The binder, an antibody Fv, covers a surface of the sulfate transporter built mostly from β-strands, where aromatic and aliphatic side chains lie among several acidic ones. Every structure and outcome here is computed, and none comes from a binding experiment.

Target: MAHYTFDIIKYTLITEEGETYKDFIEMMPSLTVQATNYIAATLKAEKAYPSDKYVHQFIDTDAEKWPANTTIF

Starting design: VH: QVQLVQSGAEVKKPGASVKVSCKAFGYRFLFYMIHWVRQAPGQGLEWVGWILAYDATTRYAQKFQGRVTMTRDTSISTAYMELSRLRSDDTAVYYCARGTLRESRALGSWGQGTMVTVSS VL: DIQMTQSPSSVSASVGDRVTIACQASQYIDNNLNWYQQRPGKAPQLLIYAASTLQSGVPSRFSGSGSGTDFTLTINSLQPEDFATYYCQQGSNFRLTFGGGTKLEIK

Computed backbone of the complex, before any changes:
């Protein structure tokens, strides 16, 4: 088990002049979860802060080594 | 604290292009818009446009549409404004400023400004 | 675009005076109106946002009021350091516009 920390940012979708983009409106407190791996951590972050209203920006982990091919978004 | 540091003064001839940089410090660059605002000597403030660092979405004031390009490099927390086909009336100080998170779209932090002089 | 009209374009006042600067939007902008101070040779600085909220570190002699289309910046007990140009700016939409500025001169 390792700790995974995310910035959590609330957004709304804005559609203007035929373009849709995220309008970030609030920085939430950072979220730290315990999980066996990065994928499990992202599922916990999604449950706490649904991605239809929040962005989860990965910051840091205390896992000893990142697996090859881990995606950082 | 939030700080925006801009590139140095530029002297250009008509028809050239200029690219001004704005390096951000002290905040999560990805989630804020960077606005560009210019001020001709002795004149008021004029909004040029913004870029959202998250996905590079841009909006430009109509008078600059087609001549301005705003970009960013998230790896070095830096925004850029490039203005092409320069004319003498583009002579101004160009400021970058950070937008707020939904606080009336105020510009809470400003760079020091970059003087761009366009002369024959 | 939303037009922002500031008045007066310049004002002369003495230290200790109360000064009022007006800003009018060409359409309804709710409270999405911000005020800036610009001293000669310096970048603008945010004074007031959301029509009436003072930015951190701004002296309490500055106040803002209004909503909709008509807005006012008031400086109570004018100080020598308040000699500057003041701008309003609307943020109602994502295409910002500034007022023409009000130059405050000390008599």
């Amino acid at each position: 088990m390792a700790h995974y920390t995310f910035d959590i940012i609330k957004y709304t979708l804005i559609t203007e002049e035929g373009e849709t983009y995220k309008d970030f409106i609030e920085m939430m407190p950072s979220l730290t979860v315990q999980a066996t791996n990065y994928i499990a951590a992202t599922l916990k972050a999604e449950k706490a802060y649904p991605s239809d209203k929040y962005v989860h920006q990965f910051i840091d982990t205390d896992a000893e080594k990142w697996p090859a091919n881990t995606t950082i978004f | 604290q939030v700080q925006l540091v801009q590139s140095g003064a530029e002297v250009k001839k008509p028809g050239a292009s200029v690219k001004v940089s704005c390096k951000a410090f002290g905040y999560r660059f990805l989630f804020y818009m960077i606005h560009w605002v210019r001020q001709a000597p002795g004149q008021g403030l004029e909004w040029v446009g913004w870029i959202l660092a998250y996905d590079a979405t841009t909006r430009y004031a109509q008078k600059f549409q087609g001549r301005v390009t705003m970009t960013r490099d998230t790896s070095i927390s830096t925004a850029y404004m490039e203005l092409s086909r320069l004319r003498s009336d583009d002579t101004a100080v160009y400021y970058c400023a950070r937008g707020t998170l939904r606080e009336s779209r105020a510009l809470g932090s400003w760079g020091q400004g970059t003087m761009v002089t366009v002369s024959s | 675009d939303i037009q922002m009209t500031q008045s007066p374009s310049s004002v002369s006042a003495s230290v200790g005076d109360r000064v009022t600067i007006a800003c009018q939007a060409s359409q309804y902008i709710d409270n999405n109106l911000n005020w800036y101070q610009q001293r000669p040779g310096k970048a603008p600085q945010l004074l007031i946002y959301a029509a009436s909220t003072l930015q951190s570190g701004v002296p309490s002699r500055f106040s803002g009021s209004g909503s909709g289309t008509d807005f006012t910046l008031t400086i109570n007990s004018l100080q020598p350091e308040d000699f500057a140009t003041y701008y309003c700016q609307q943020g109602s939409n994502f295409r910002l516009t500034f007022g023409g500025g009000t130059k405050l001169e000390i008599k």

H: and L: mark the binder's heavy and light chains, each numbered sequentially rather than by an antibody scheme. Unprefixed residues belong to the target. Each variant is compared with the parent, the best design so far, which changes only where stated.

Q: H:Tyr54 in CDR-H2 rests against Lys22, Phe24 and Val55. What does H:Tyr54Leu do?

A: It brings a large predicted loss, and the variant cannot be placed reliably on the target. Leucine is hydrophobic but probably cannot span these three residues as the ring does.

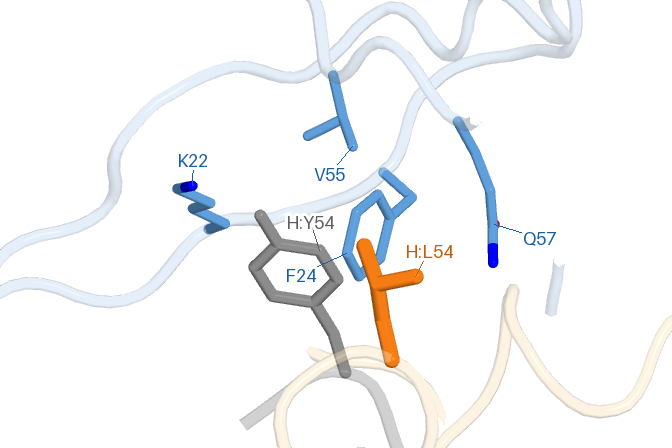
H:Tyr54Leu beside Lys22, Phe24 and Val55, with the old side chain gray, the new one orange and target residues blue. In every panel, a dashed line is a polar contact in that particular model; only those that persist from model to model count as bonds in the text.

Q: In CDR-H1, H:Arg28 forms a salt bridge with Asp7 and lies against Met27, which H:Tyr32 only grazes. How does H:Arg28Pro/H:Tyr32Phe fare?

A: The pair is predicted to be very harmful. No dependable complex emerges. Proline cannot keep the salt bridge and may distort the loop, though either mutation could contribute.

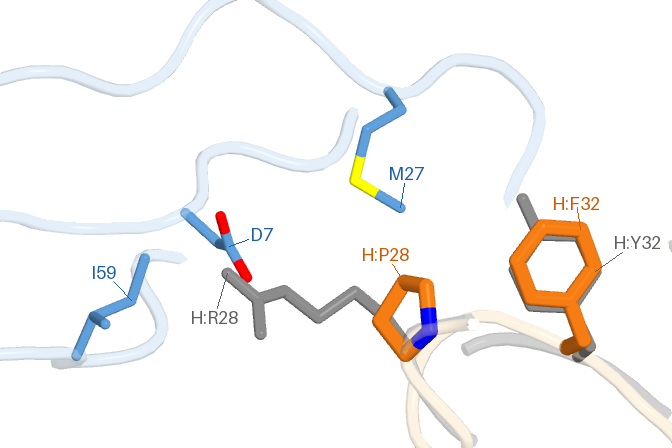
H:Arg28Pro/H:Tyr32Phe overlaid on the parent's pose, near Asp7, Met27 and Ile59.

Q: H:Thr57 in CDR-H2 contacts Tyr21. What follows from H:Thr57Val?

A: A large predicted loss follows, with the binding geometry left uncertain. Valine has nearly the same shape, so the hydroxyl may matter, but the contacts do not show why.

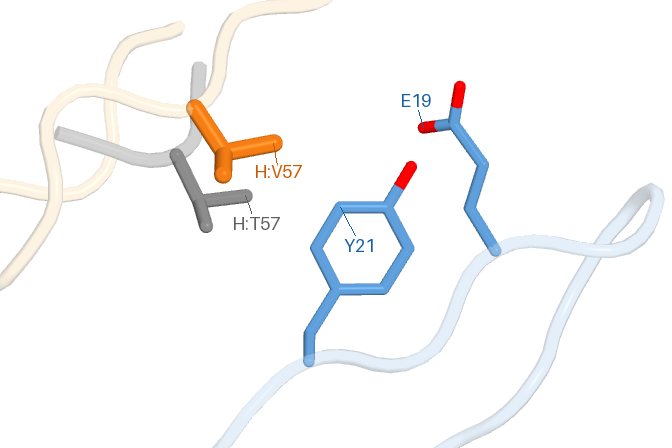
H:Thr57Val with Glu19 and Tyr21.

Q: L:Arg95 in CDR-L3 makes a salt bridge with Glu17. What is the effect of L:Arg95Lys?

A: It is predicted to impair binding severely, and the model finds no convincing placement. Since lysine keeps the charge, arginine's reach and forked hydrogen-bonding tip may be what counts.

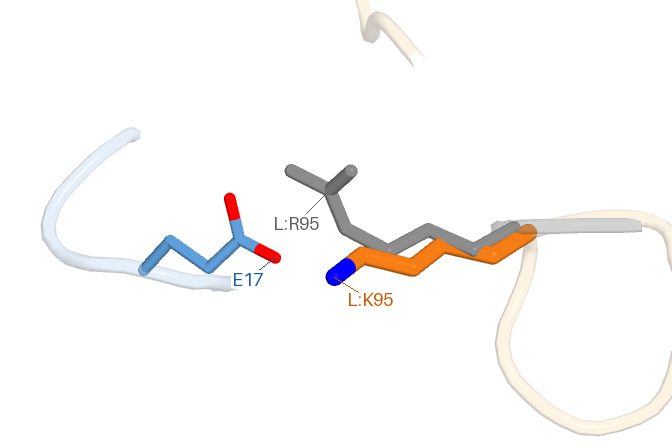
L:Arg95Lys overlaid on the parent's pose, beside Glu17.

Q: H:Arg28Tyr puts a ring in place of the arginine that meets Asp7 and Met27. What happens?

A: The result is a predicted loss, with no trustworthy view of the new contacts. Tyrosine might suit methionine, but it offers the aspartate no positive charge.

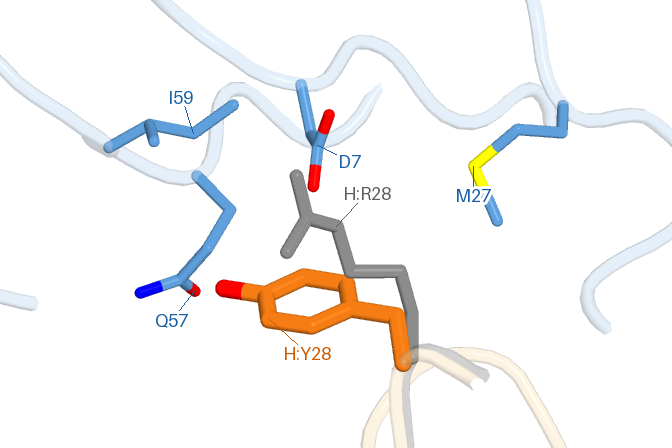
H:Arg28Tyr overlaid on the parent's pose, near Asp7, Met27 and Gln57.

Q: H:Trp50 in CDR-H2 sits against Tyr21. How does H:Trp50Leu compare?

A: It is predicted to be harmful. The variant's position on the target is unclear, but leucine presumably gives Tyr21 less surface than the broad indole does.

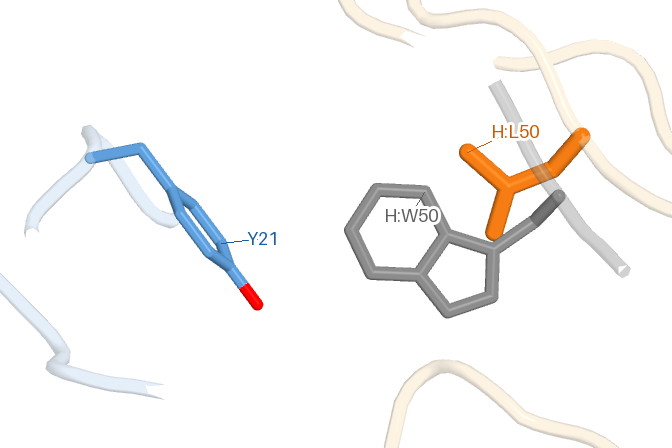
H:Trp50Leu next to Tyr21.

Q: H:Arg102 in CDR-H3 forms a salt bridge with Asp23 and leans on Ile25. What does H:Arg102Gly do?

A: It is predicted to improve binding, and this variant becomes the parent. Glycine only brushes Phe24 and Ile25, so side-chain contacts do not explain the gain. Its small size or flexibility may let the loop settle against the target strand.

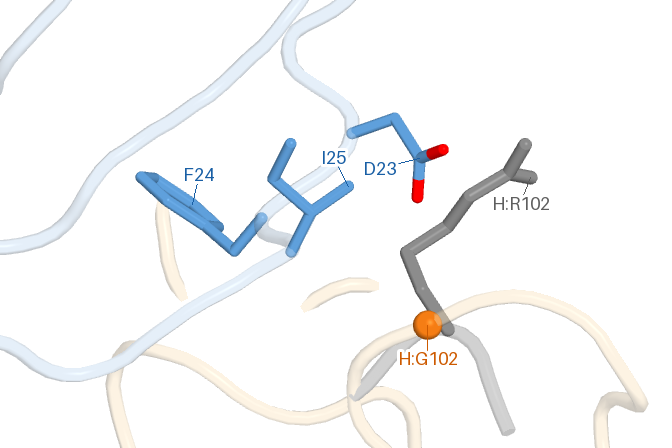
H:Arg102Gly with Asp23, Phe24 and Ile25.

Q: L:Asn93 in CDR-L3 has no consistent target contact. What comes of L:Asn93Arg?

A: A predicted gain results, and the mutation is carried forward. The arginine just reaches Glu16, while H:Arg105 gains a hydrogen bond to Tyr21, H:Leu101 meets Met27 and L:Phe94 meets Glu17. H:Thr57 leaves Tyr21, and H:Arg59 loses its links to Glu17 and the Glu16 backbone. Extra positive charge plausibly suits this acidic patch, though the rearrangement may also help.

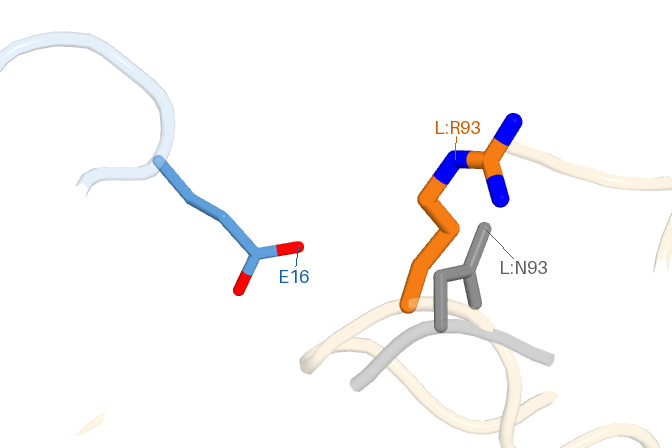
L:Asn93Arg beside Glu16.

Q: H:Tyr32 lightly touches Met27, as L:Arg93 does Glu16. How does H:Tyr32Trp/L:Arg93Asn fare?

A: The predicted loss is large. Neither new residue holds a target contact, and the H:Arg105 bond to Tyr21 disappears, although some earlier contacts return. Undoing the previous gain probably explains part of this, leaving tryptophan's share unknown.

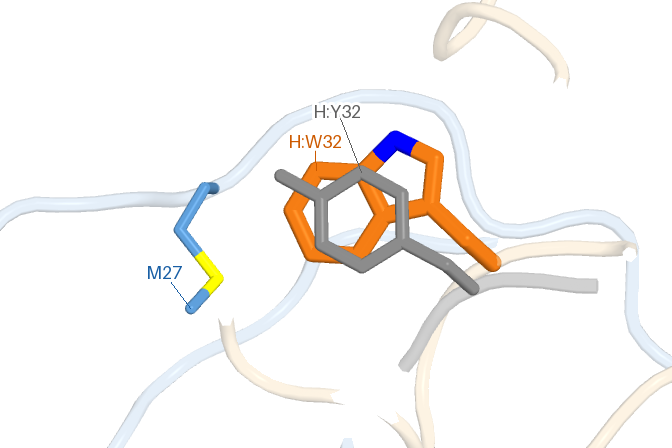
H:Tyr32Trp near Met27.

Q: L:Phe94 in CDR-L3 now lies against Glu16 and Glu17. What does the added hydroxyl of L:Phe94Tyr do?

A: It is predicted to impair binding. Tyrosine keeps both neighbors, reaches Tyr21, and hydrogen-bonds to Glu17 and, through its backbone, to Glu16. These contacts do not account for the loss; stripping water from the hydroxyl may cost more than it returns.

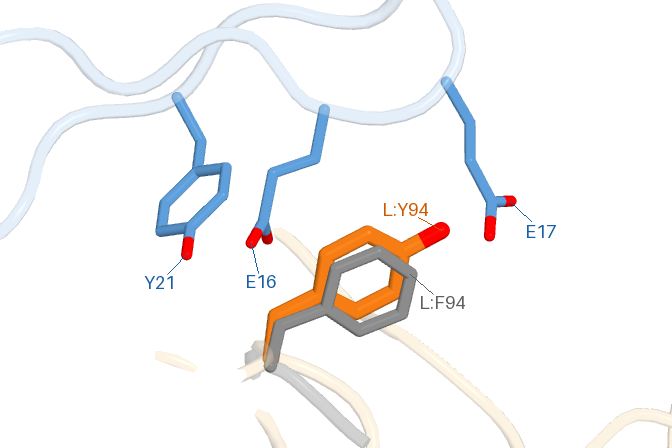
L:Phe94Tyr with Glu16, Glu17 and Tyr21.

Q: Neither H:Ala53 in CDR-H2 nor H:Ala106 in CDR-H3 steadily touches the target. What is the effect of H:Ala53Pro/H:Ala106Val?

A: Together they are predicted to be helpful, and both enter the parent. Neither makes a lasting contact itself, but H:Leu52 now meets Lys22, H:Arg59 rests on Glu19, and H:Ser104 hydrogen-bonds to Asp23. One or both mutations may steady the loops in a useful shape.

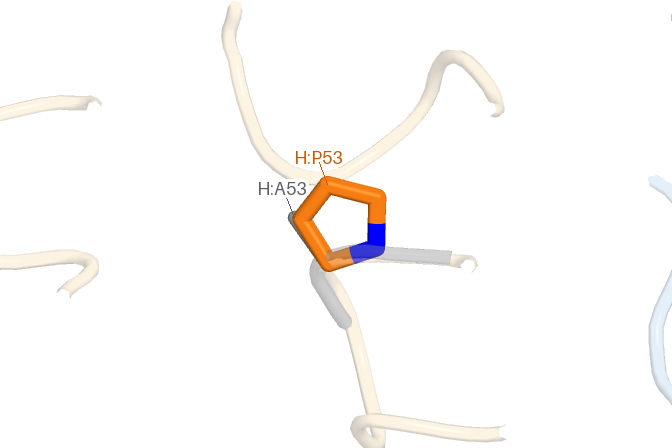
H:Ala53Pro, with no target residue close enough to draw.

Q: In this parent, H:Gly102 shares a backbone-to-backbone hydrogen bond with Phe24. What happens with H:Gly102Glu?

A: There is a predicted loss. The bond is gone, and glutamate merely skims Ile25. Because arginine also trails glycine here, size or backbone freedom seems a likelier cause than charge alone.

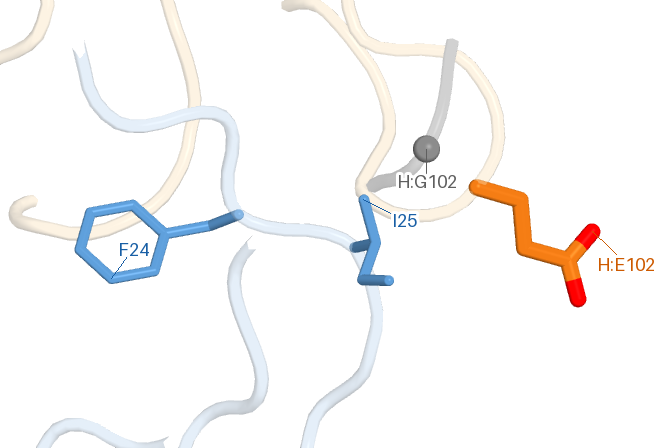
H:Gly102Glu beside Phe24 and Ile25.

Q: H:Arg28 engages Asp7 and Met27, while H:Leu52 in CDR-H2 covers Lys22 and Phe24. How does H:Arg28Gln/H:Leu52Asp compare?

A: It is predicted to be highly harmful, yielding no credible bound arrangement. Glutamine gives up the salt bridge, and aspartate would put charge against a nonpolar ring. Either or both could be responsible.

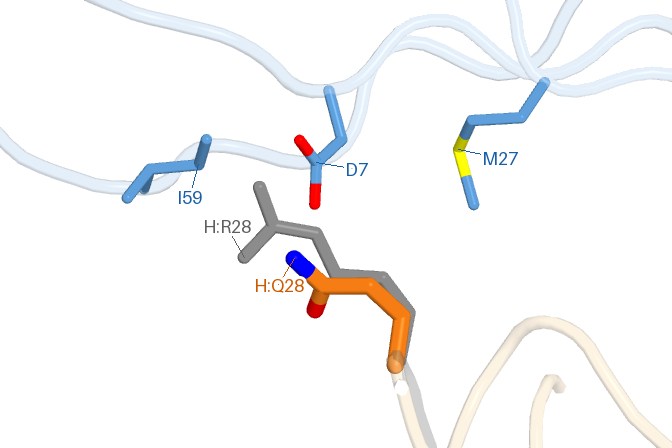
H:Arg28Gln overlaid on the parent's pose, near Asp7, Met27 and Ile59.

Q: H:Tyr54 still spans Lys22, Phe24 and Val55, and L:Ser92 in CDR-L3 grazes Glu16. What follows from H:Tyr54Asn/L:Ser92Thr?

A: The pair is predicted to impair binding. Asparagine keeps only Phe24, and threonine has no stable contact. H:Thr57 regains Tyr21, but H:Met33 loses it, H:Leu52 leaves Lys22, and H:Ser104 releases Asp23. Losing the ring is a plausible cause, as with leucine, but is not isolated here.

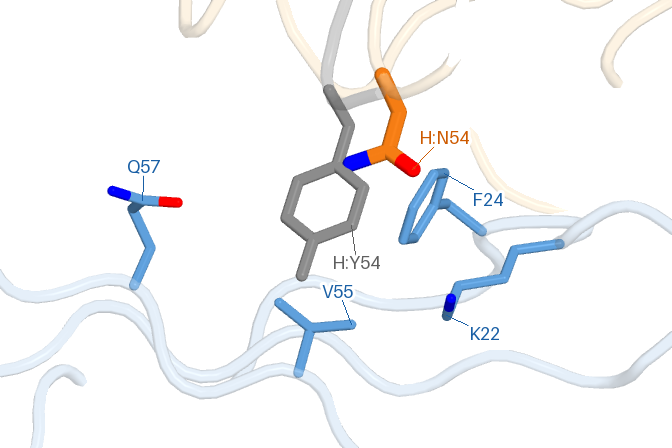
H:Tyr54Asn with Lys22, Phe24 and Val55.

Q: H:Trp50 presses on Tyr21, while H:Arg105 in CDR-H3 hydrogen-bonds to it and forms a salt bridge with Glu16. What does H:Trp50Glu/H:Arg105Leu do?

A: It produces a large predicted loss. Both positions disengage, and H:Met33, H:Leu52 and H:Arg59 lose packing too. Uncovering Tyr21 and making the binder more negative near acidic residues may both contribute.

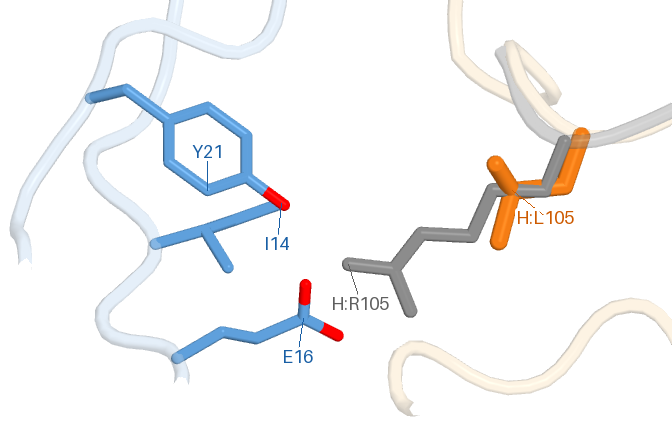
H:Arg105Leu with Ile14, Glu16 and Tyr21.

Q: H:Arg59 in CDR-H2 lies along Glu19 and pairs with its charge. How does H:Arg59Gly fare?

A: The mutation is predicted to be harmful. Glycine makes no lasting contact, and H:Arg28 also loses its packing against Asp7. The missing salt bridge to Glu19 is the simplest explanation.

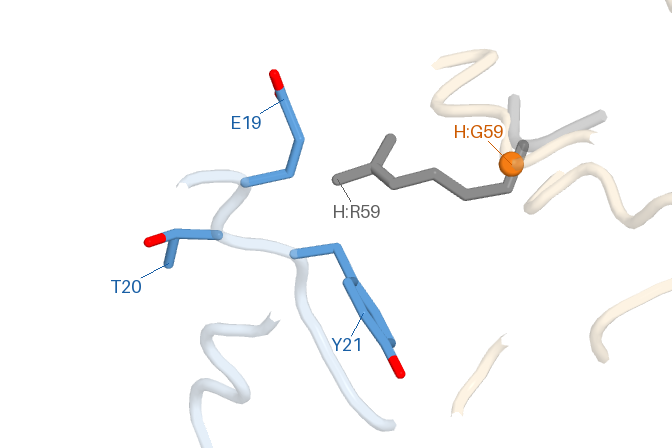
H:Arg59Gly near Glu19, Thr20 and Tyr21.

The best design overall carries H:Ala53Pro/H:Arg102Gly/H:Ala106Val/L:Asn93Arg. It shows a large predicted gain over the start, with an interface modelled at moderate confidence.

Final design: VH: QVQLVQSGAEVKKPGASVKVSCKAFGYRFLFYMIHWVRQAPGQGLEWVGWILPYDATTRYAQKFQGRVTMTRDTSISTAYMELSRLRSDDTAVYYCARGTLGESRVLGSWGQGTMVTVSS VL: DIQMTQSPSSVSASVGDRVTIACQASQYIDNNLNWYQQRPGKAPQLLIYAASTLQSGVPSRFSGSGSGTDFTLTINSLQPEDFATYYCQQGSRFRLTFGGGTKLEIK

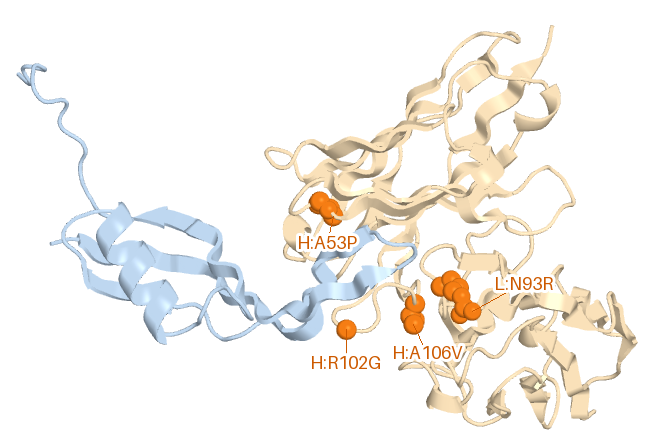
The final complex, with the target pale blue, the binder pale orange and side chains that differ from the start as orange spheres.

Against this target, the predictions favor a hydrophobic center flanked by positive charge. The center calls for aromatic rings at H:Trp50, over Tyr21, and H:Tyr54, over Lys22, Phe24 and Val55. H:Phe31, H:Leu52 and H:Leu101 add nonpolar packing around Phe24, though none is tested alone. Arginines serve the acidic residues: H:Arg28 pairs with Asp7, H:Arg59 with Glu19, H:Arg105 with Glu16 and L:Arg95 with Glu17, while L:Arg93 adds charge nearby.

The predictions also favor H:Gly102 for a close backbone approach to Phe24, and H:Pro53 with H:Val106, perhaps for loop shape. They argue against shrinking the central rings, removing the arginines that pair with these acidic residues, or replacing H:Gly102 with a long charged residue. Even conservative swaps need caution, since H:Thr57Val, L:Arg95Lys and L:Phe94Tyr each bring a predicted loss.